Mutating a nanobody against a Nonomuraea regulator

The target is a putative transcriptional regulator from Nonomuraea, possibly one domain of it: MSSDQPEPVVPRWTFLTHHARVLLEIARDPEARVRDVAAGIGITERTVQTIVKDLHEAGYLTRERIGRRNHYKLNPDQHFRYPTEADMPVRRLIDMFAERDLHNSP

The starting nanobody, numbered sequentially along its chain, is: QVQLVESGGGLVQAGDSLRLSCAASGLTLDNYIMGWFRQAPGREREFVASIAWRTGSTYGTDSVKGRFAISRDNAKNTMYLQMNSLKPEDTAVYYCAAVDILRLGGGAGYWGQGTQVTVSS

A model of the two together, with the target as the first chain:
């Protein structure tokens, strides 16, 4: 199957990885469906599933099935992985977006 | 039952100080960002200052920068706003609010009832 639409213009690089974006989508909705996370970021469901597995194996989340839905619990005290920031917990990233949410509260 | 309850408002003169408190009950704040808002008569509610509970990191708007200081006491589950050098334009109802960092989107999930601060010239 081929795409009959042109791809949108995307920047050559961005500061966040898709791992960070998936983490943030789960922080938005801990019961998010894989398809909704994929659509929101603009990546495939297979890629989301791989990222969720990576995040789970690295200790950033746990997953349990409740009925037909996954429920995720994030561990925001887990640290960043790369040496330059490994002394910081990932809650620092999540906090940035939560502060935006608070500041924009109606 | 989650409640945020503000206290410490009152009538003061310009140049005076006040300390507001926001006591949280029914809520463990470790994964929250707490904030202060204010609403003057006839104006929209505006953000004043916030504190990330776990880290203690704070932010305040330009209009209050240097005059107001936000802090917390983890043992009392209470946030504070120290307001110094008060001006008549600081007159407003002050509200505390909380956003769960593990439930992003939609703004603050909890609000207090507000406490009145009136600054006369």
């Amino acid at each position: 199957m081929s795409s009959d639409q042109p791809e949108p213009v995307v920047p050559r690089w961005t500061f966040l990885t898709h791992h960070a974006r998936v983490l943030l989508e789960i922080a938005r909705d801990p019961e998010a469906r894989v398809r909704d996370v994929a659509a929101g970021i603009g990546i495939t469901e297979r890629t989301v599933q791989t990222i969720v597995k990576d995040l789970h194996e690295a200790g950033y989340l746990t997953r349990e099935r409740i009925g037909r839905r996954n429920h995720y619990k994030l561990n925001p005290d887990q640290h960043f992985r790369y040496p330059t920031e490994a002394d910081m917990p990932v809650r620092r990233l999540i906090d940035m977006f939560a502060e935006r949410d608070l500041h924009n509260s109606p | 039952q989650v409640q945020l309850v503000e206290s410490g408002g009152g009538l003061v003169q310009a140049g005076d100080s006040l300390r507001l408190s926001c006591a949280a009950s029914g809520l463990t704040l470790d994964n929250y960002i707490m904030g202060w808002f204010r609403q003057a008569p006839g104006r929209e509610r505006e953000f004043v200052a916030s504190i990330a509970w776990r880290t203690g990191s704070t932010y305040g708007t330009d209009s209050v920068k240097g005059r107001f200081a936000i802090s917390r006491d983890n043992a009392k589950n209470t946030m504070y706003l120290q307001m110094n050098s008060l001006k008549p334009e600081d007159t407003a109802v002050y509200y505390c609010a909380a956003v769960d960092i593990l439930r992003l989107g939609g703004g603050a999930g909890y609000w207090g009832q507000g406490t009145q601060v009136t600054v006369s010239s």

All structures and effects on binding described here are computed, not measured, and rest on how a structure prediction model judges the interface.

Gly107Leu, in the nanobody's CDR3, is predicted to destabilize the complex severely. The glycine only grazes target Asp101 and Ser105, yet with leucine no reliable pose emerges. The loop may lack room for a side chain here, or need a backbone shape that glycine adopts most easily.

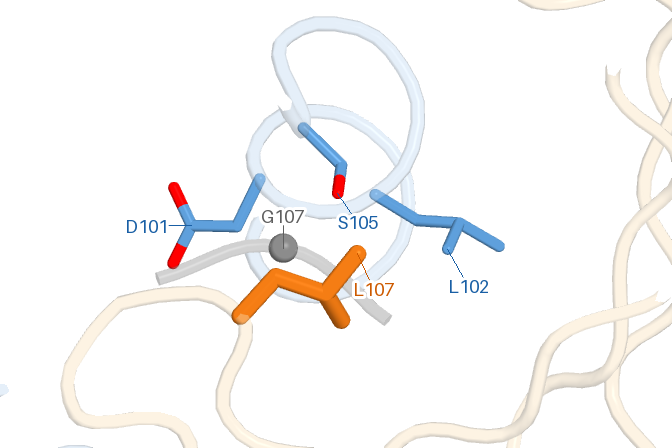
Gly107Leu near target Asp101, Leu102 and Ser105, with the old side chain gray, the new one orange and target residues blue. In every panel, a dashed line is a polar contact in that particular model; the text counts only contacts that most of the models share.

Ala97Val ranks far lower than the template, the best design so far. This alanine at the base of CDR3 has only slight contact with target Leu102, and the mutant cannot be placed with confidence. The contacts do not explain it, though a branched side chain might crowd the loop's base.

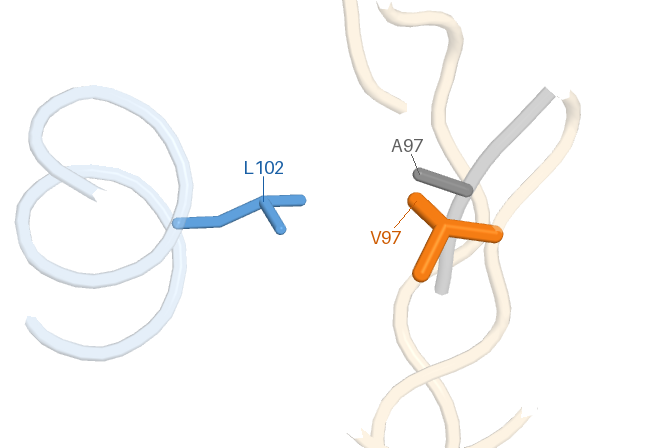
Ala97Val beside target Leu102.

Arg54Asp with Gly105Asp is expected to reduce affinity sharply, leaving no dependable pose. In the template, Arg54 of CDR2 forms a salt bridge with target Asp77 and lies against target Arg91 despite their like charges, while the backbone of Gly105 in CDR3 hydrogen-bonds to target Asp101. Each new aspartate could face a target aspartate, so repulsion is plausible at either site.

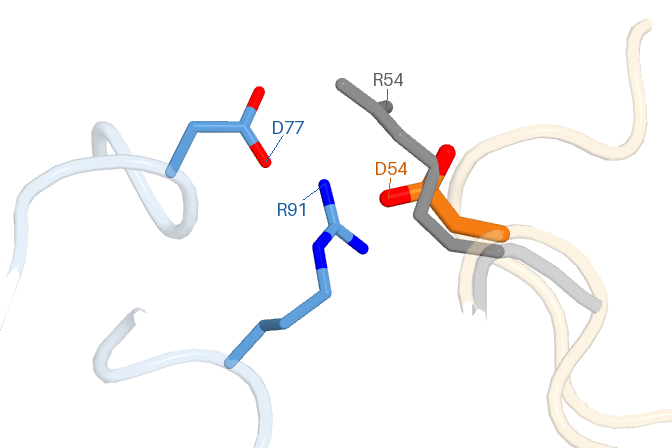
Arg54Asp with target Asp77 and Arg91.

Tyr59Asn with Leu104Ser is computed to be highly unfavorable. Tyr59 in CDR2 rests on target His103. Leu104 in CDR3 makes a backbone hydrogen bond with target Ala27, and its side chain lies among the target's helical residues Ala27, Arg28, Ile94, Phe97 and Ala98. Both replacements are smaller and polar, and the lost nonpolar surface may be why the pose becomes uncertain.

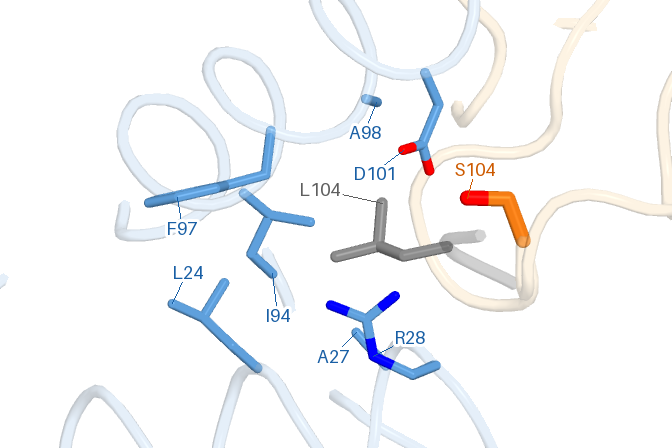
Leu104Ser, overlaid on the template's pose, among target Ala27, Arg28, Ile94, Phe97 and Ala98.

Thr55Gln with Ile101Lys is expected to hurt badly, and no convincing complex forms. Thr55 in CDR2 just skims target Arg91, Arg92 and Asp95, whereas Ile101 in CDR3 sits against target Arg91, Ile94 and Ala98. Lysine would bring positive charge to a largely nonpolar spot beside an arginine, although the glutamine may share the blame.

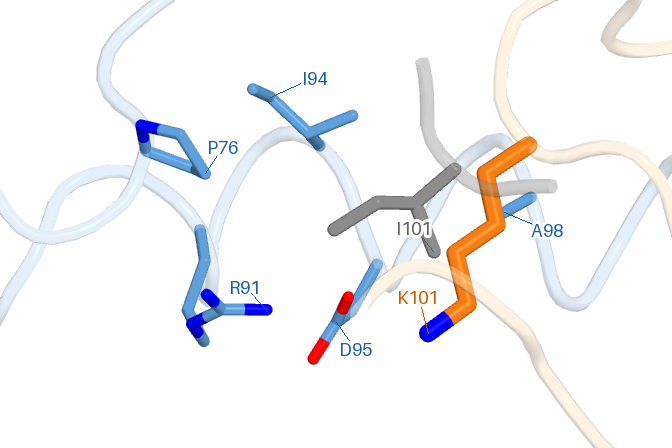
Ile101Lys, overlaid on the template's pose, near target Arg91, Ile94 and Ala98.

Ile33Asp, in CDR1, ranks far lower. The isoleucine covers target Asp95, Ala98, Glu99 and Leu102 along one helix, and with aspartate the model finds no trustworthy arrangement. A carboxylate probably suffers twice here, being shielded from water and flanked by two acidic residues.

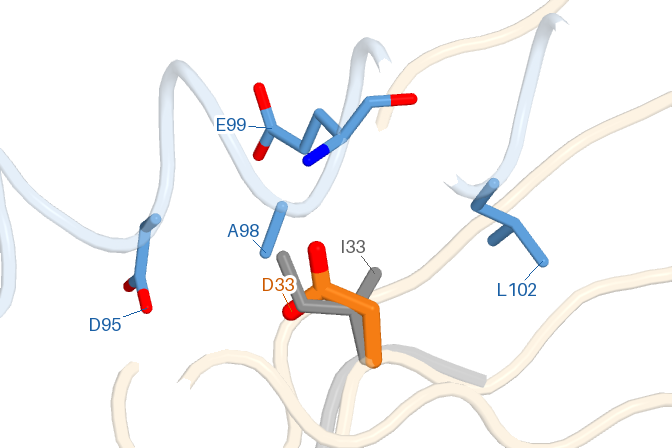
Ile33Asp, overlaid on the template's pose, facing target Asp95, Ala98, Glu99 and Leu102.

Ser50Pro, in CDR2, is predicted to destabilize the complex. The serine lightly touches target Leu102 and His103, while the proline leans on target Glu99. Nanobody Tyr59 also trades target His103 for Glu99, and nanobody Phe47 and Val99 gain contacts with target Leu102 and Asp101, respectively. These gains evidently do not compensate, perhaps because proline distorts the local backbone.

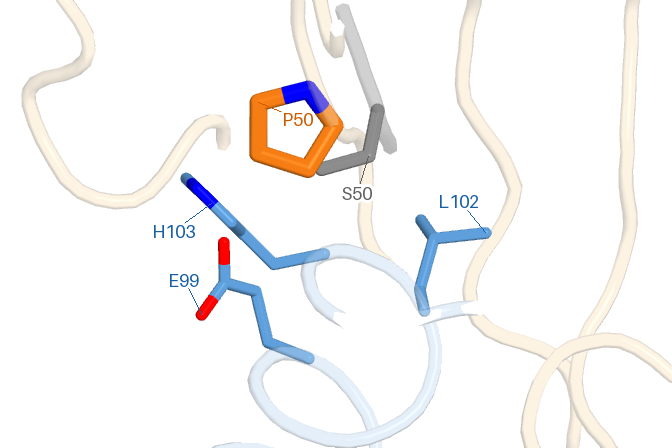
Ser50Pro near target Glu99, Leu102 and His103.

Ser50Gly with Leu104Met is expected to reduce affinity greatly. No firm pose remains to show what replaces the light contacts of Ser50 or the broad packing of Leu104. Glycine may loosen CDR2, or flexible methionine may fit less snugly than leucine despite being nonpolar, but the pair cannot separate these effects.

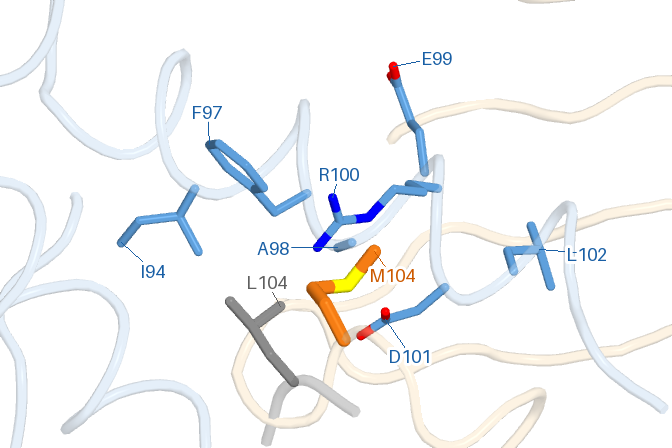
Leu104Met, overlaid on the template's pose, near target Ile94, Phe97, Ala98 and Asp101.

Ile101Lys with Leu102Tyr is computed to be very unfavorable, with no credible placement on the target. Nanobody Leu102 normally nestles against target Leu74 and Pro76, where tyrosine may be too bulky. Lysine at nanobody position 101 has now appeared in two poor mutants, which raises suspicion without isolating it.

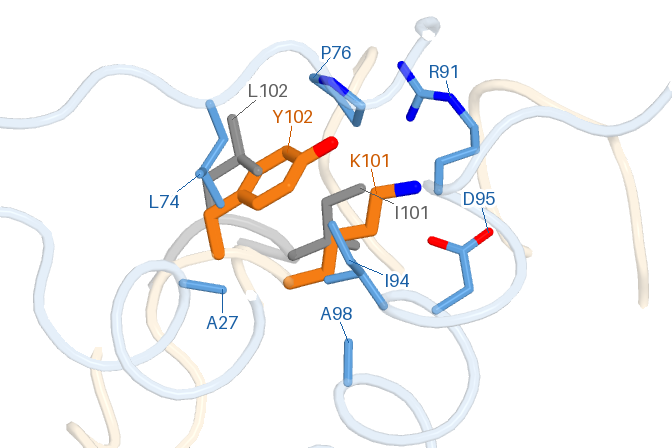
Ile101Lys and Leu102Tyr, overlaid on the template's pose, with target Leu74, Pro76, Arg91, Ile94 and Ala98.

Ile33Val with Thr55Ala is predicted to stabilize the complex, and this mutant becomes the template. Valine keeps target Ala98 and Glu99 but releases Asp95 and Leu102, while the alanine only brushes target Arg92 and Asp95. Nanobody Ala52 now meets target Asp95 and nanobody Val99 reaches target Asp101, though nanobody Leu102 leaves target Pro76. Two smaller side chains may let CDR1 and CDR2 settle better against the helix, but neither mutation can be credited alone.

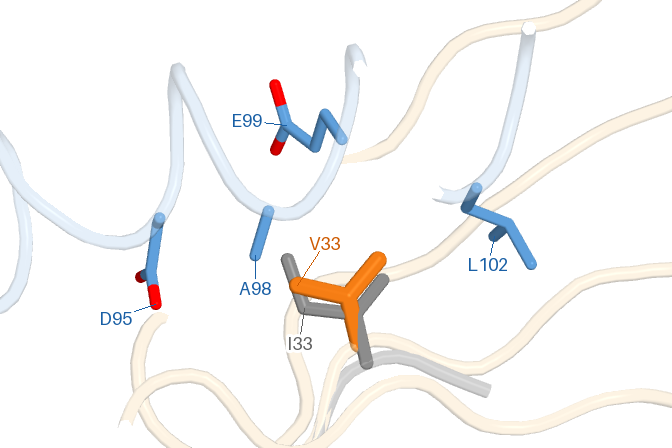
Ile33Val facing target Asp95, Ala98, Glu99 and Leu102.

Ile101Leu with Gly105Ser ranks far below the new template, and its pose is unreliable. The template's Ile101 contacts target Ile94 and Ala98, and its Gly105 still hydrogen-bonds to target Asp101. Both changes look mild, so this stretch of CDR3 may depend on isoleucine's exact shape, on glycine's backbone freedom, or on both.

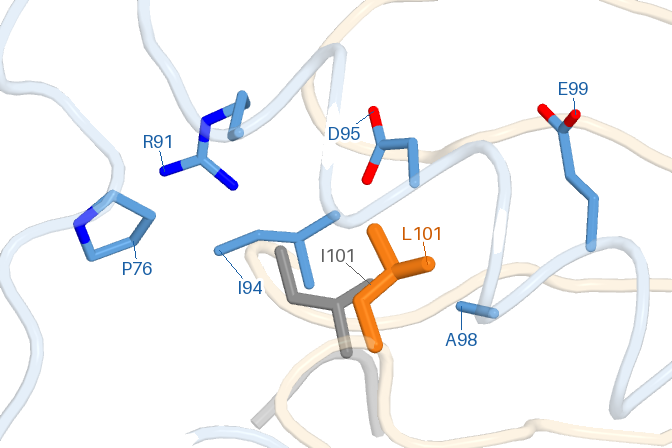
Ile101Leu, overlaid on the template's pose, near target Arg91, Ile94 and Ala98.

Ala52Gly with Leu102Met is expected to hurt considerably. Methionine keeps target Leu74 and adds Pro76, but glycine reduces the packing on target Asp95 to a faint touch. Nanobody Arg54 loses both its salt bridge with target Asp77 and its contact with target Arg91. New contacts from nanobody Val33, Trp53 and Ile101 do not make up the difference, suggesting that the seating of CDR2 matters more.

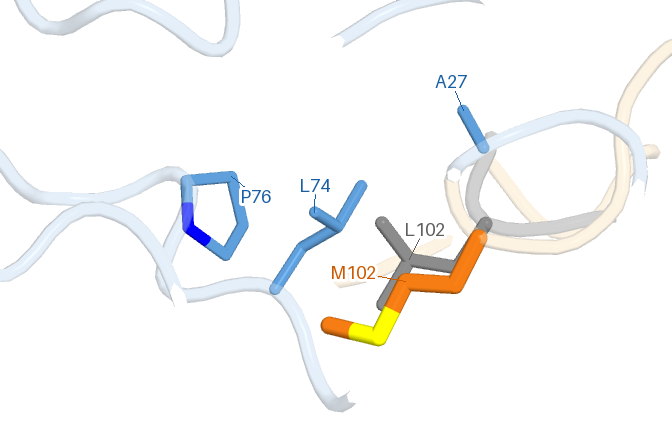
Leu102Met with target Ala27, Leu74 and Pro76.

Arg103Ala with Leu104Ile leaves predicted affinity about the same, so the template stays. Both positions keep their backbone hydrogen bonds with target Ala27, which need no particular side chain, and the alanine touches target Pro30. Isoleucine retains target Ala27 and Ala98 and adds Asp101, but gives up Arg28, Ile94 and Phe97. Nanobody Gly105 switches its hydrogen bond from target Asp101 to the backbone of target Arg28. Gains and losses seem to cancel.

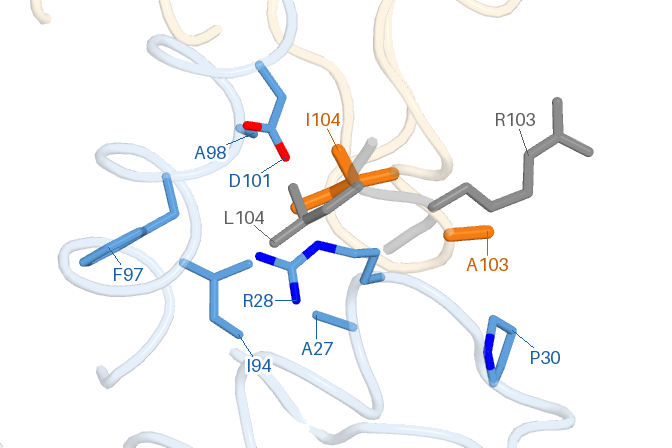
Leu104Ile and Arg103Ala near target Ala27, Arg28, Pro30, Ile94, Phe97 and Asp101.

Gly105His is computed to be unfavorable. The backbone hydrogen bond to target Asp101 gives way to a glancing contact, and neighboring nanobody Leu104 loses target Ile94, although nanobody Leu102 regains target Pro76. Together with the aspartate and serine mutants, this suggests that a side chain at position 105 disturbs the loop's fit.

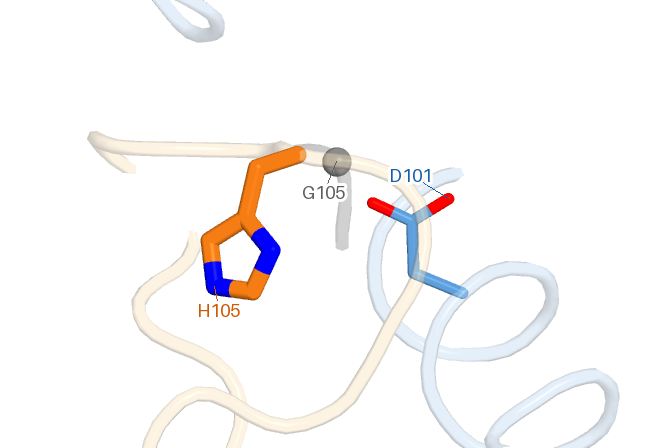
Gly105His beside target Asp101.

Leu104Phe is expected to enhance affinity and is carried into the template. Phenylalanine keeps all of leucine's partners on the target (Ala27, Arg28, Ile94, Phe97 and Ala98) and adds Asp101, while its backbone now hydrogen-bonds with target Arg28 as well as Ala27. Nanobody Val33 shifts from target Ala98 to Leu102, and framework Phe37 gains target His103. Nanobody Val99 and Gly105 both lose their links to target Asp101. The large, rigid ring probably fills the space between the helices better than leucine does.

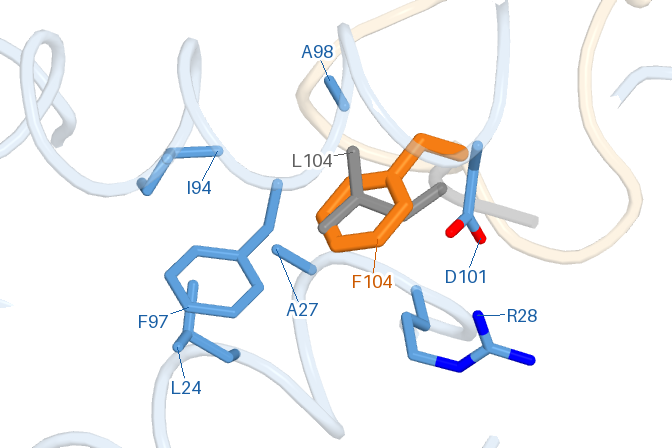
Leu104Phe among target Leu24, Ala27, Arg28, Ile94, Phe97, Ala98 and Asp101.

Ala98Met, in CDR3, is computed to be roughly neutral and is not kept. Methionine, like alanine, makes only marginal contact with target Leu102, so its extra length appears to add nothing to the interface.

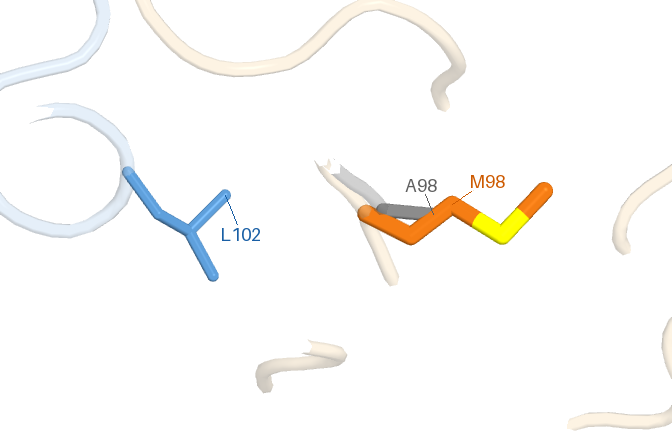
Ala98Met near target Leu102.

Arg103Met with Phe104Lys is predicted to destabilize the complex drastically, and no well-defined pose survives. In this template, Arg103 touches target Pro30 and forms a salt bridge with target Glu31, which methionine cannot make. Lysine replaces the ring with a charge in a mostly nonpolar site next to target Arg28. It is the likelier culprit, since an earlier mutant tolerates losing Arg103, but neither change is tested alone.

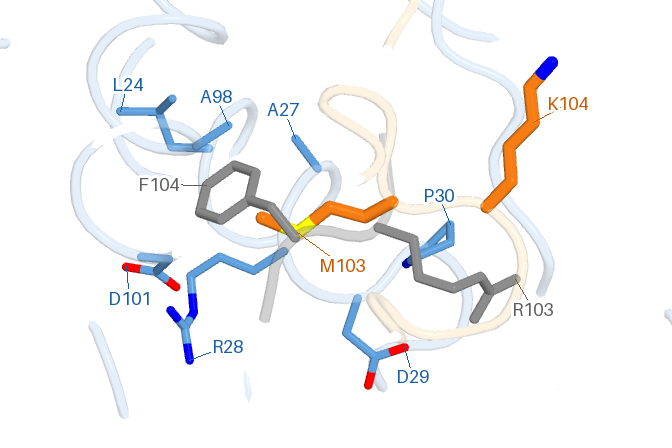
Phe104Lys and Arg103Met, overlaid on the template's pose, near target Ala27, Arg28, Pro30 and Ala98.

The best design carries Ile33Val, Thr55Ala and Leu104Phe, has a confidently predicted interface and ranks far higher than the starting nanobody: QVQLVESGGGLVQAGDSLRLSCAASGLTLDNYVMGWFRQAPGREREFVASIAWRAGSTYGTDSVKGRFAISRDNAKNTMYLQMNSLKPEDTAVYYCAAVDILRFGGGAGYWGQGTQVTVSS

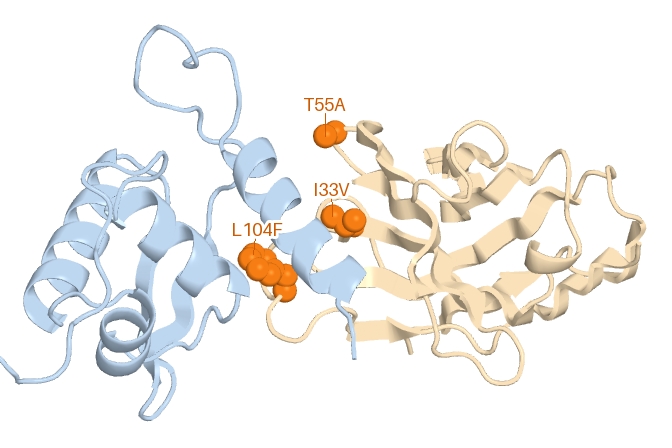
The final complex, with the target pale blue, the nanobody pale orange and the side chains that differ from the start as orange spheres.

The predictions favor a binder that anchors CDR3 on the target patch formed by Ala27, Arg28, Ile94, Phe97 and Ala98. Nanobody position 104 does best with phenylalanine, and leucine or isoleucine is workable, whereas mutants carrying serine, methionine or lysine there, each with a second change, fare poorly. Around it, the favored design keeps Ile101 on target Ile94 and Ala98, Leu102 on target Leu74 and Pro76, and backbone hydrogen bonds from positions 103 to 105 to target Ala27 and Arg28.

Along the target helix from Arg91 to His103, the predictions favor compact side chains: Val33 paired with Ala55, alongside Ser50 and Ala52. They also support keeping nanobody Arg54 opposite target Asp77, and the aromatic Phe37, Phe47 and Tyr59 around target His103. They disfavor an acid at nanobody position 33, proline at 50, lysine on the nonpolar patches, and added bulk at Ala97, Gly105 or Gly107, where even a residue with little contact can matter.